Minibinder design against a Lachnospiraceae Immunity protein 30 domain-containing protein

Target sequence: MKYSEDLKKAILDENFTETHEILTRIIEEDEPLNYFSDIFSLMENNPNLDYGMPGPVVHFMEKYYKKGYEKELLLSIKRKPIIHTIWMLNRILNDSNLENREIYMHEMENVLTREDVDPKLRKETERFIHFQNNKTS

Starting binder: MRLRYDVEFDDVLALARSREERERAKAILIRLYREDPGYSGTPTGEPVELPPEVVAELKGVLGAERMDALARRV

Predicted complex (target, then binder):
């Protein structure tokens, strides 16, 4: 993939402007979905980086919401949940038109069954679950 | 004239001119979504109206003039 090393460096440097520019070139010149696995692997290996709120990487991937993004996100969370990907999952659960909601809720709840989840990630995940369980419809 | 702050959190963080300002603004926004995880947003991305007390805190960090660039009149 033409931009993989440049994207990785920009994300690791927390350079949001450069990250956005590289992602724009990927949209224009390459196949964005082909980058998702590498992006999630990078996030899994760097859980404490500043990715933004939600940041250029999330905005880029969410362009493919209901087109494969959500499946790749769930696979990443199964491998190694991090605060940012759990936040991304909560964003999906906030969609009032979400189908198959139980699959997403199950995966978020499954995070709490892991023994390798640090206290901060556990607390944030519990907060999101409680919020989503108290929503109507 | 009353101002509304219907924003994406990234738009607020983009106003920061230093790492210190960014971290302080980020802490305020994190507290907001911890109190109400609906502020996480959605993948389809509609702006949300910031509470007045959060706007006041952000003005203290970023300055009223920069924050008012995100405002619209009502």
């Amino acid at each position: 993939m033409k931009y993989s090393e440049d994207l990785k460096k920009a994300i690791l440097d927390e350079n949001f402007t450069e990250t956005h520019e590289i992602l724009t070139r990927i949209i224009e010149e390459d196949e964005p979905l082909n980058y998702f696995s590498d992006i999630f692997s990078l996030m899994e290996n760097n859980p404490n980086l500043d990715y933004g709120m939600p940041g250029p990487v999330v905005h880029f991937m969410e362009k493919y919401y209901k087109k494969g993004y959500e499946k790749e996100l769930l696979l990443s969370i199964k491998r190694k949940p991090i605060i940012h990907t759990i936040w991304m999952l909560n964003r999906i659960l906030n969609d009032s038109n979400l189908e198959n909601r139980e699959i997403y809720m199950h995966e978020m709840e499954n995070v709490l069954t892991r023994e390798d989840v640090d206290p901060k990630l556990r607390k944030e995940t519990e907060r999101f679950i409680h919020f989503q369980n108290n929503k109507t419809s | 004239m009353r101002l509304r702050y219907d924003v994406e959190f990234d738009d607020v963080l983009a106003l920061a001119r230093s790492r210190e300002e960014r971290e302080r603004a980020k802490a305020i926004l994190i507290r907001l979504y911890r109190e109400d995880p609906g502020y996480s947003g959605t993948p389809t991305g509609e702006p949300v109206e910031l509470p007045p007390e959060v706007v006041a805190e952000l003005k203290g960090v970023l300055g009223a003039e920069r924050m008012d660039a995100l405002a619209r009149r009502v």

All structures and binding effects described here are computed, and none has been tested by experiment.

Candidate 1. The interface after Glu8Asp is predicted to be more stable. In a binder loop, Glu8 only grazes target His59, whereas the shorter Asp8 hydrogen-bonds to it, probably because its carboxylate is better placed. Binder Asp10 also gains packing against target Pro54. This becomes the working design.

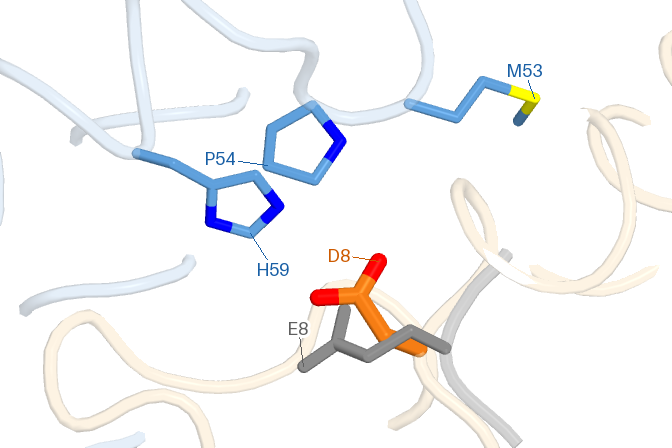
Glu8Asp beside target Met53, Pro54 and His59, with the old side chain gray, the new one orange and target residues blue. Each close-up shows one of several predicted models, with close polar atoms joined by dashes; some don't hold up in repeat predictions, and the text doesn't count them.

Candidate 2. Following Arg22Gln/Tyr33Phe, the binder is predicted to bind much more weakly. Both positions lie in its second helix. Arg22 packs against target Phe16 and forms a salt bridge with Asp50, and the shorter, neutral Gln22 does neither. Phe33 keeps target Trp87 and Phe128 but loses Met53. Either replacement could be responsible, and neither is kept.

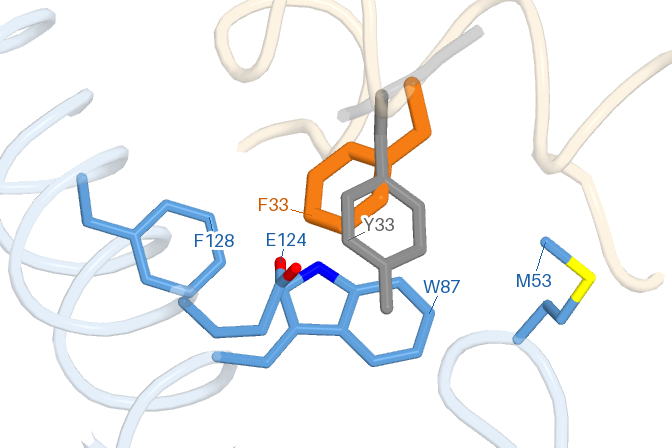
Tyr33Phe with target Met53, Trp87, Glu124 and Phe128.

Candidate 3. The computed verdict on Asp8Glu/Gly38Ala is reduced binding. Restoring Glu8 gives up the hydrogen bond to target His59, while Ala38 loses glycine's faint contact with target Asn94 and Phe131. Undoing candidate 1 may be explanation enough, and the working design stands.

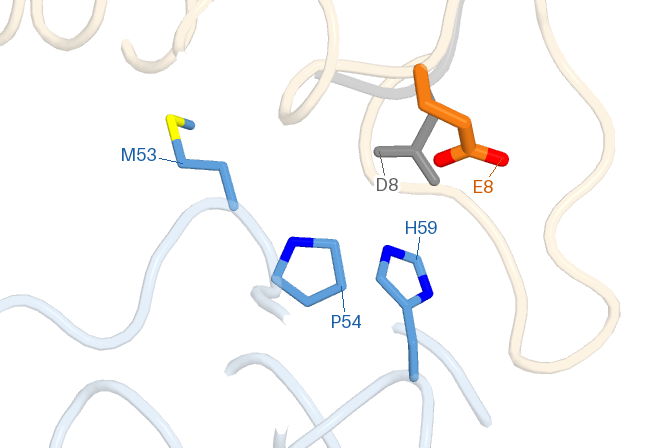
Asp8Glu with target Met53, Pro54 and His59.

Candidate 4. Against the working design, Asp10Tyr/Tyr33Phe likely loses heavily on predicted binding. Asp10, in the binder's first helix, hydrogen-bonds to target His59 and the backbone of Met53 and Gly55. Bulky Tyr10 makes none of these bonds, and binder Asp8 also loses its bond to His59. Phe33 lets go of target Phe128. The pair is discarded.

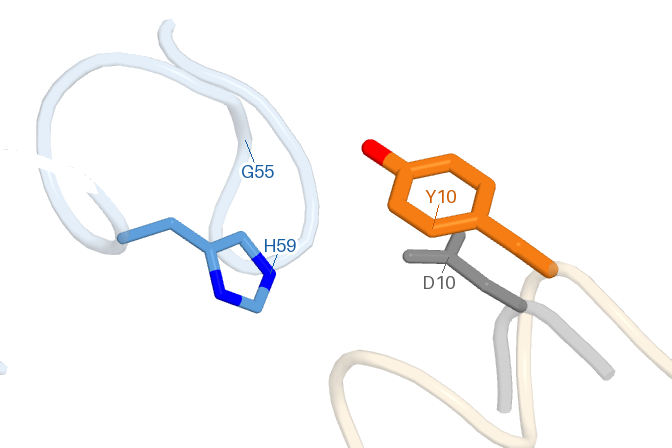
Asp10Tyr near target Gly55 and His59, with the old binder laid onto the new pose.

Candidate 5. Modelled binding after Asp10Glu/Arg34His/Asp36Gln is much weaker. Glu10 keeps the charge and reaches target Phe16 but loses the bonds to Gly55 and His59, suggesting that length matters here. His34, in the second helix, trades a salt bridge with target Glu124 for a hydrogen bond, and Gln36 loses a marginal contact with target Phe131. None is carried forward.

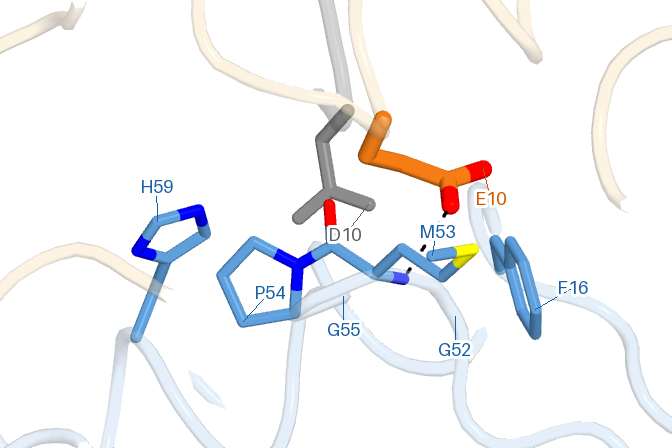
Asp10Glu with target Phe16, Met53, Gly55 and His59.

Candidate 6. The interface after Asp10Asn/Arg34Ala/Gly41Ser is predicted to be far less stable. The replacements affect residues that hold target Met53 and His59, Glu124, and Asn94, respectively. The model cannot place this binder reliably, so no new contacts can be read to explain the loss. The working design stays.

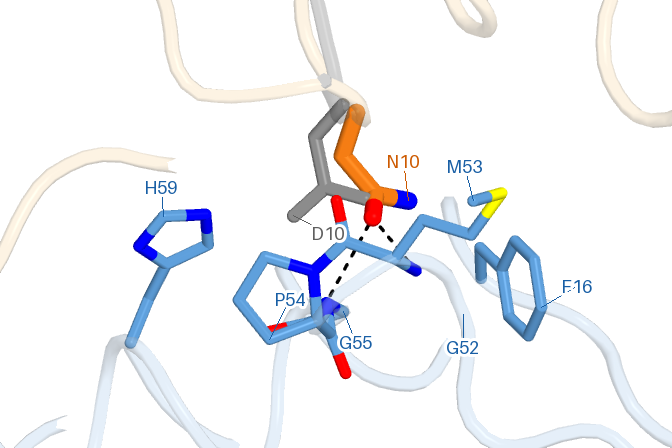
Asp10Asn near target Met53, Gly55 and His59.

Candidate 7. Following Pro37Val/Gly41Leu, the binder is expected to bind much more weakly. In the loop after its second helix, the backbone of Pro37 bonds to target Asn90 and Asn94, and that of Gly41 to Asn94. These bonds vanish, and Val37 keeps target Phe131 but not Phe128. The bulkier side chains may unseat the loop, and both are dropped.

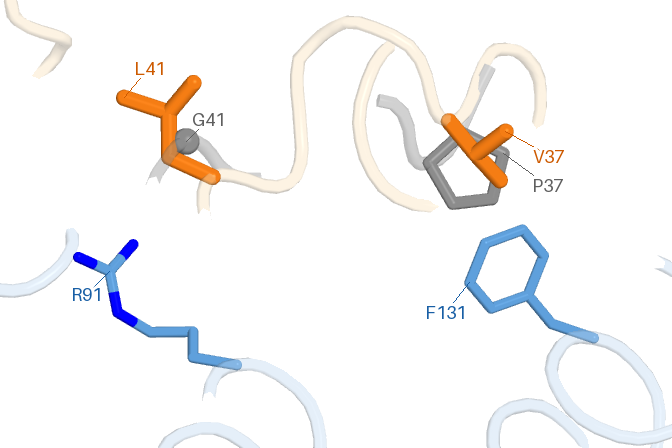
Pro37Val/Gly41Leu near target Arg91 and Phe131, with the old binder laid onto the new pose.

Candidate 8. The computed verdict on Arg22Lys/Ile30Tyr/Thr42Ser is sharply reduced binding. Lys22 is still positive, yet it misses the salt bridge with target Asp50 and only brushes Phe16. Tyr30 still packs against target Met53, and Ser42 preserves threonine's contacts with target Arg91 and Asn94. Position 22 is a suspect, though the bulk of Tyr30 could also matter. The set is discarded.

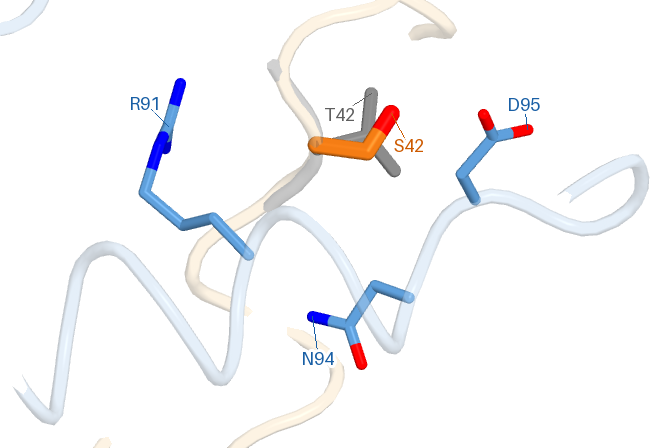
Thr42Ser with target Arg91, Asn94 and Asp95.

Candidate 9. Against the working design, Arg22Tyr/Ser40Leu likely wins on predicted binding. Tyr22 lays its ring against target Phe16 and hydrogen-bonds to Asp50, keeping both of arginine's partners without a charge. In the loop, Leu40 gives up serine's hydrogen bonds to target Trp87 and Asn90 but packs against both and Phe128, plausibly suiting this aromatic patch. Binder Tyr33 gains a hydrogen bond to Trp87. Both replacements enter the working design and share the credit.

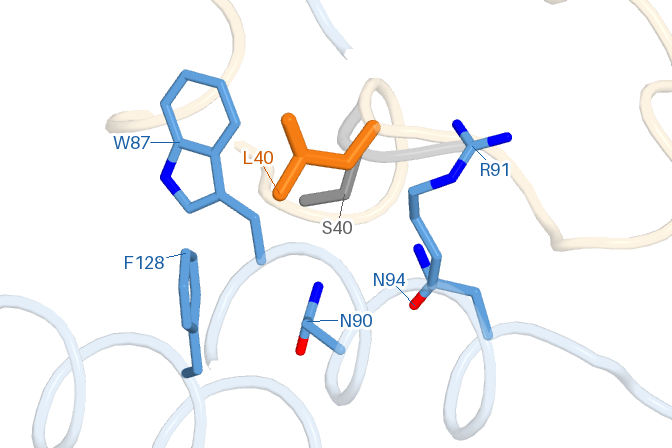
Ser40Leu among target Trp87, Asn90, Arg91 and Phe128.

Candidate 10. Modelled binding after Asp10Asn is much weaker. Asn10 is nearly the same shape and keeps the bonds to the backbone of target Met53 and Gly55, but loses the one to His59. Binder Tyr22 also slips off target Phe16. This lone replacement suggests that the carboxylate itself matters, and Asp10 stays.

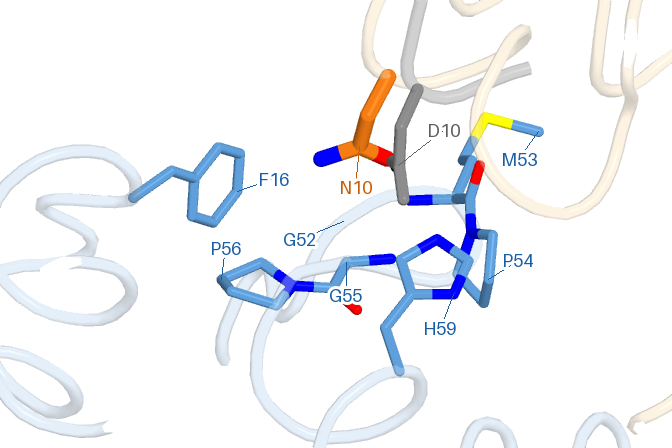
Asp10Asn with target Met53, Pro54, Gly55 and His59.

Candidate 11. The interface after Tyr33Val/Glu49Arg/Arg72Glu is predicted to be more stable. The small Val33 gives up tyrosine's packing and hydrogen bond with target Trp87 and only skims Met53 and Phe128. Binder loop positions 49 and 72 have no lasting target contact before or after their charge reversals. The contacts do not explain the gain. All three join the working design.

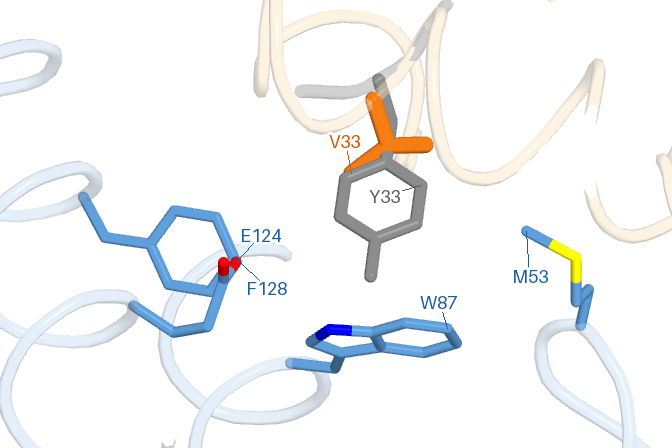
Tyr33Val with target Met53, Trp87, Glu124 and Phe128.

Candidate 12. Following Thr42Asp, the binder is expected to bind about as strongly as before. Asp42 keeps the backbone bond to target Arg91 and the packing against Asn94, and adds contact with Asp95, while binder Thr44 leaves target Tyr65. A bond made through the backbone probably allows some freedom of side chain. Thr42 is retained.

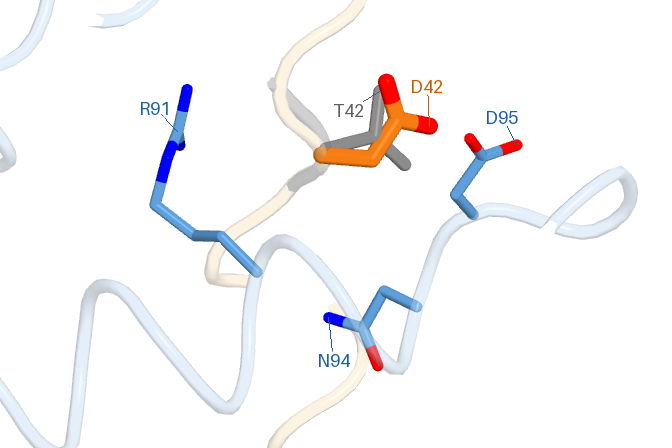
Thr42Asp with target Arg91, Asn94 and Asp95.

Candidate 13. The computed verdict on Gly41Ser is essentially unchanged binding. Ser41 preserves the backbone bond to target Asn94, so a small side chain appears to fit, although binder Thr44 again loses target Tyr65. The working design keeps Gly41.

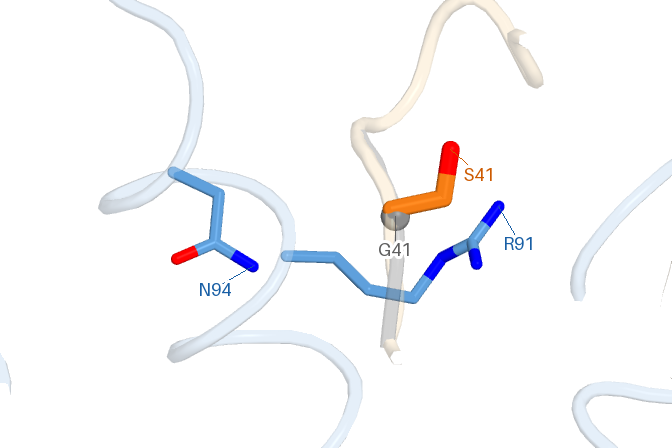
Gly41Ser with target Arg91 and Asn94.

Candidate 14. Against the working design, Asp10Leu/Pro43Phe likely loses by a wide margin on predicted binding. Nonpolar Leu10 packs against target Phe16 and Gly55 but makes none of aspartate's hydrogen bonds. In the loop, Phe43 keeps target Glu62 and Tyr65 but exchanges Arg91 and Ile92 for Asp95. The change at position 10 could suffice, so the cost of Phe43 is unknown. Neither is kept.

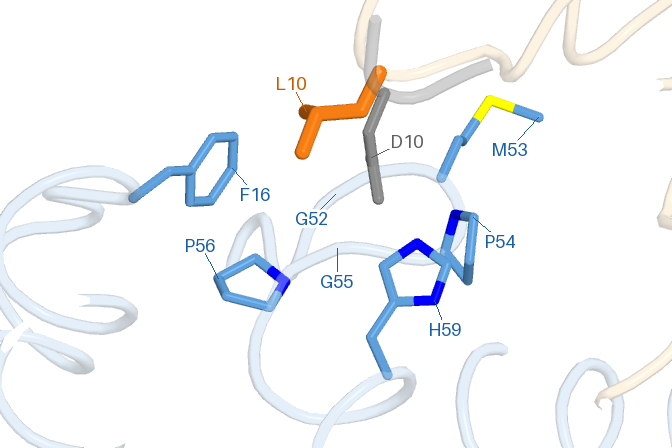
Asp10Leu with target Phe16, Met53, Gly55 and His59.

Candidate 15. Modelled binding after Arg34Tyr is about the same. Arg34 forms a salt bridge with target Glu124 but also lies against the like-charged Arg127. Tyr34 gives up the bridge, removes the repulsion and hydrogen-bonds to Arg127, changes that may cancel. Arg34 remains.

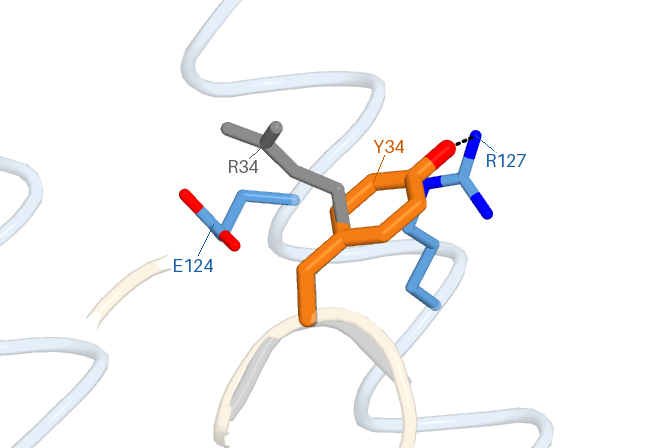
Arg34Tyr with target Glu124 and Arg127.

Candidate 16. The interface after Arg34Gln/Leu40Glu/Gly41Lys is predicted to be far less stable. Gln34 loses the salt bridge with target Glu124. Glu40 gains one with target Arg91 but abandons the packing against Trp87, Asn90 and Phe128, and Lys41 loses the backbone bond to target Asn94. A charged side chain probably suits the aromatic patch poorly, though no replacement is isolated. All are dropped.

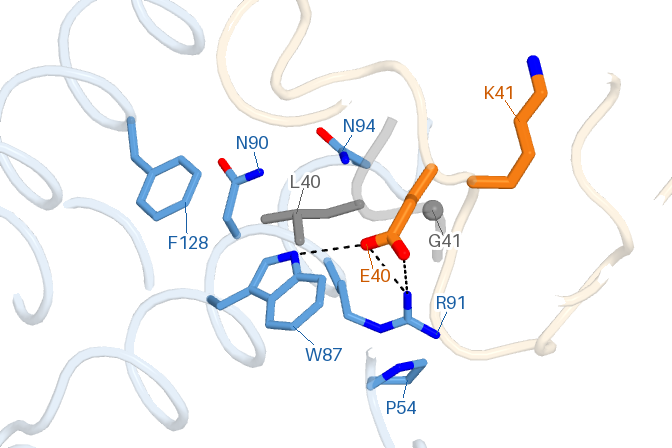
Leu40Glu/Gly41Lys with target Trp87, Arg91, Asn94 and Phe128.

Candidate 17. Following Phe9Val/Asp10Asn/Leu40Met, the binder is expected to bind much more weakly. Val9 still packs against target Met53, and Met40 reproduces leucine's contacts. Asn10 touches target His59 without hydrogen-bonding to it and is the likeliest cause, given its effect alone in candidate 10. The working design stands.

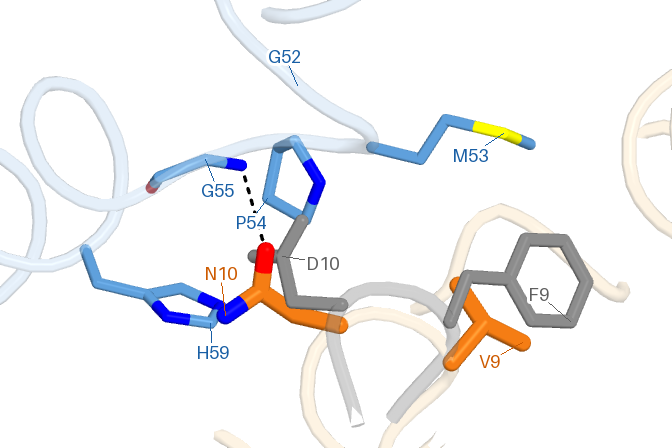
Phe9Val/Asp10Asn with target Met53, Pro54, Gly55 and His59.

Candidate 18. The computed verdict on Pro37Ala/Thr42Ser is little change in binding. Ala37 keeps the backbone bonds to target Asn90 and Asn94 and the packing against Phe128 and Phe131, while Ser42 keeps target Arg91 and Asn94. Small side chains seem to leave these loop contacts intact. The pair is not adopted.

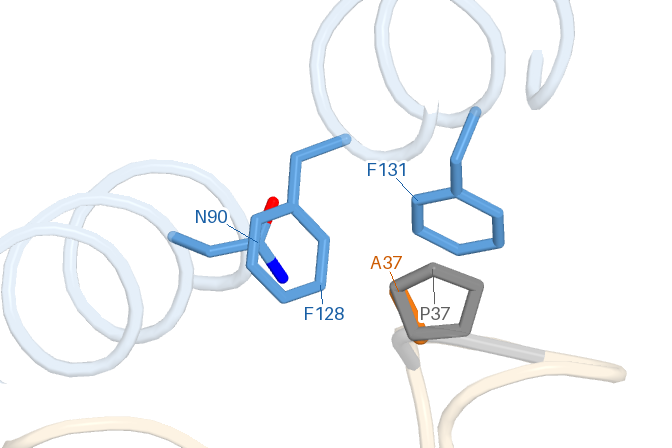
Pro37Ala with target Asn90, Phe128 and Phe131.

The best design is candidate 11, which carries Glu8Asp/Arg22Tyr/Tyr33Val/Ser40Leu/Glu49Arg/Arg72Glu. Its interface is modelled with confidence, and it is predicted to bind far better than the starting binder.

Final binder: MRLRYDVDFDDVLALARSREEYERAKAILIRLVREDPGYLGTPTGEPVRLPPEVVAELKGVLGAERMDALAERV

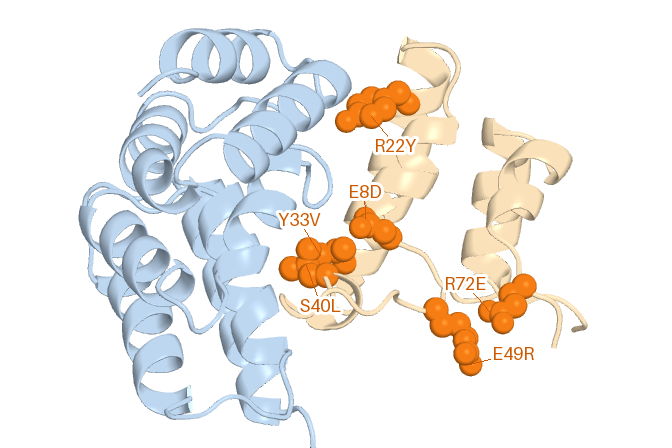
The final complex, with the target pale blue, the binder pale orange and side chains that differ from the start as orange spheres.

Around target Met53 and His59, the predictions favor short acidic side chains at binder positions 8 and 10. Asp10 is the clearest requirement, since every candidate that replaces it fares much worse. Binder Phe9, Leu13, Leu29 and Ile30 supply hydrophobic packing against Met53, and Lys26 pairs with target Asp50. Position 22 appears to need a side chain that reaches both target Phe16 and Asp50, as tyrosine and arginine do.

In the binder loop, the predictions favor a hydrophobic residue such as leucine at position 40, against target Trp87 and Phe128. Compact residues at 37, 41 and 42 preserve the backbone bonds to target Asn90, Arg91 and Asn94, with Pro43 packed alongside. Position 33 need not be aromatic, and position 34 accepts arginine or tyrosine. The main thing to avoid is replacing Asp10, even with asparagine. On the weaker evidence of combined replacements, the predictions also disfavor glutamine or lysine at 22, valine at 37, glutamate at 40 and large side chains at 41.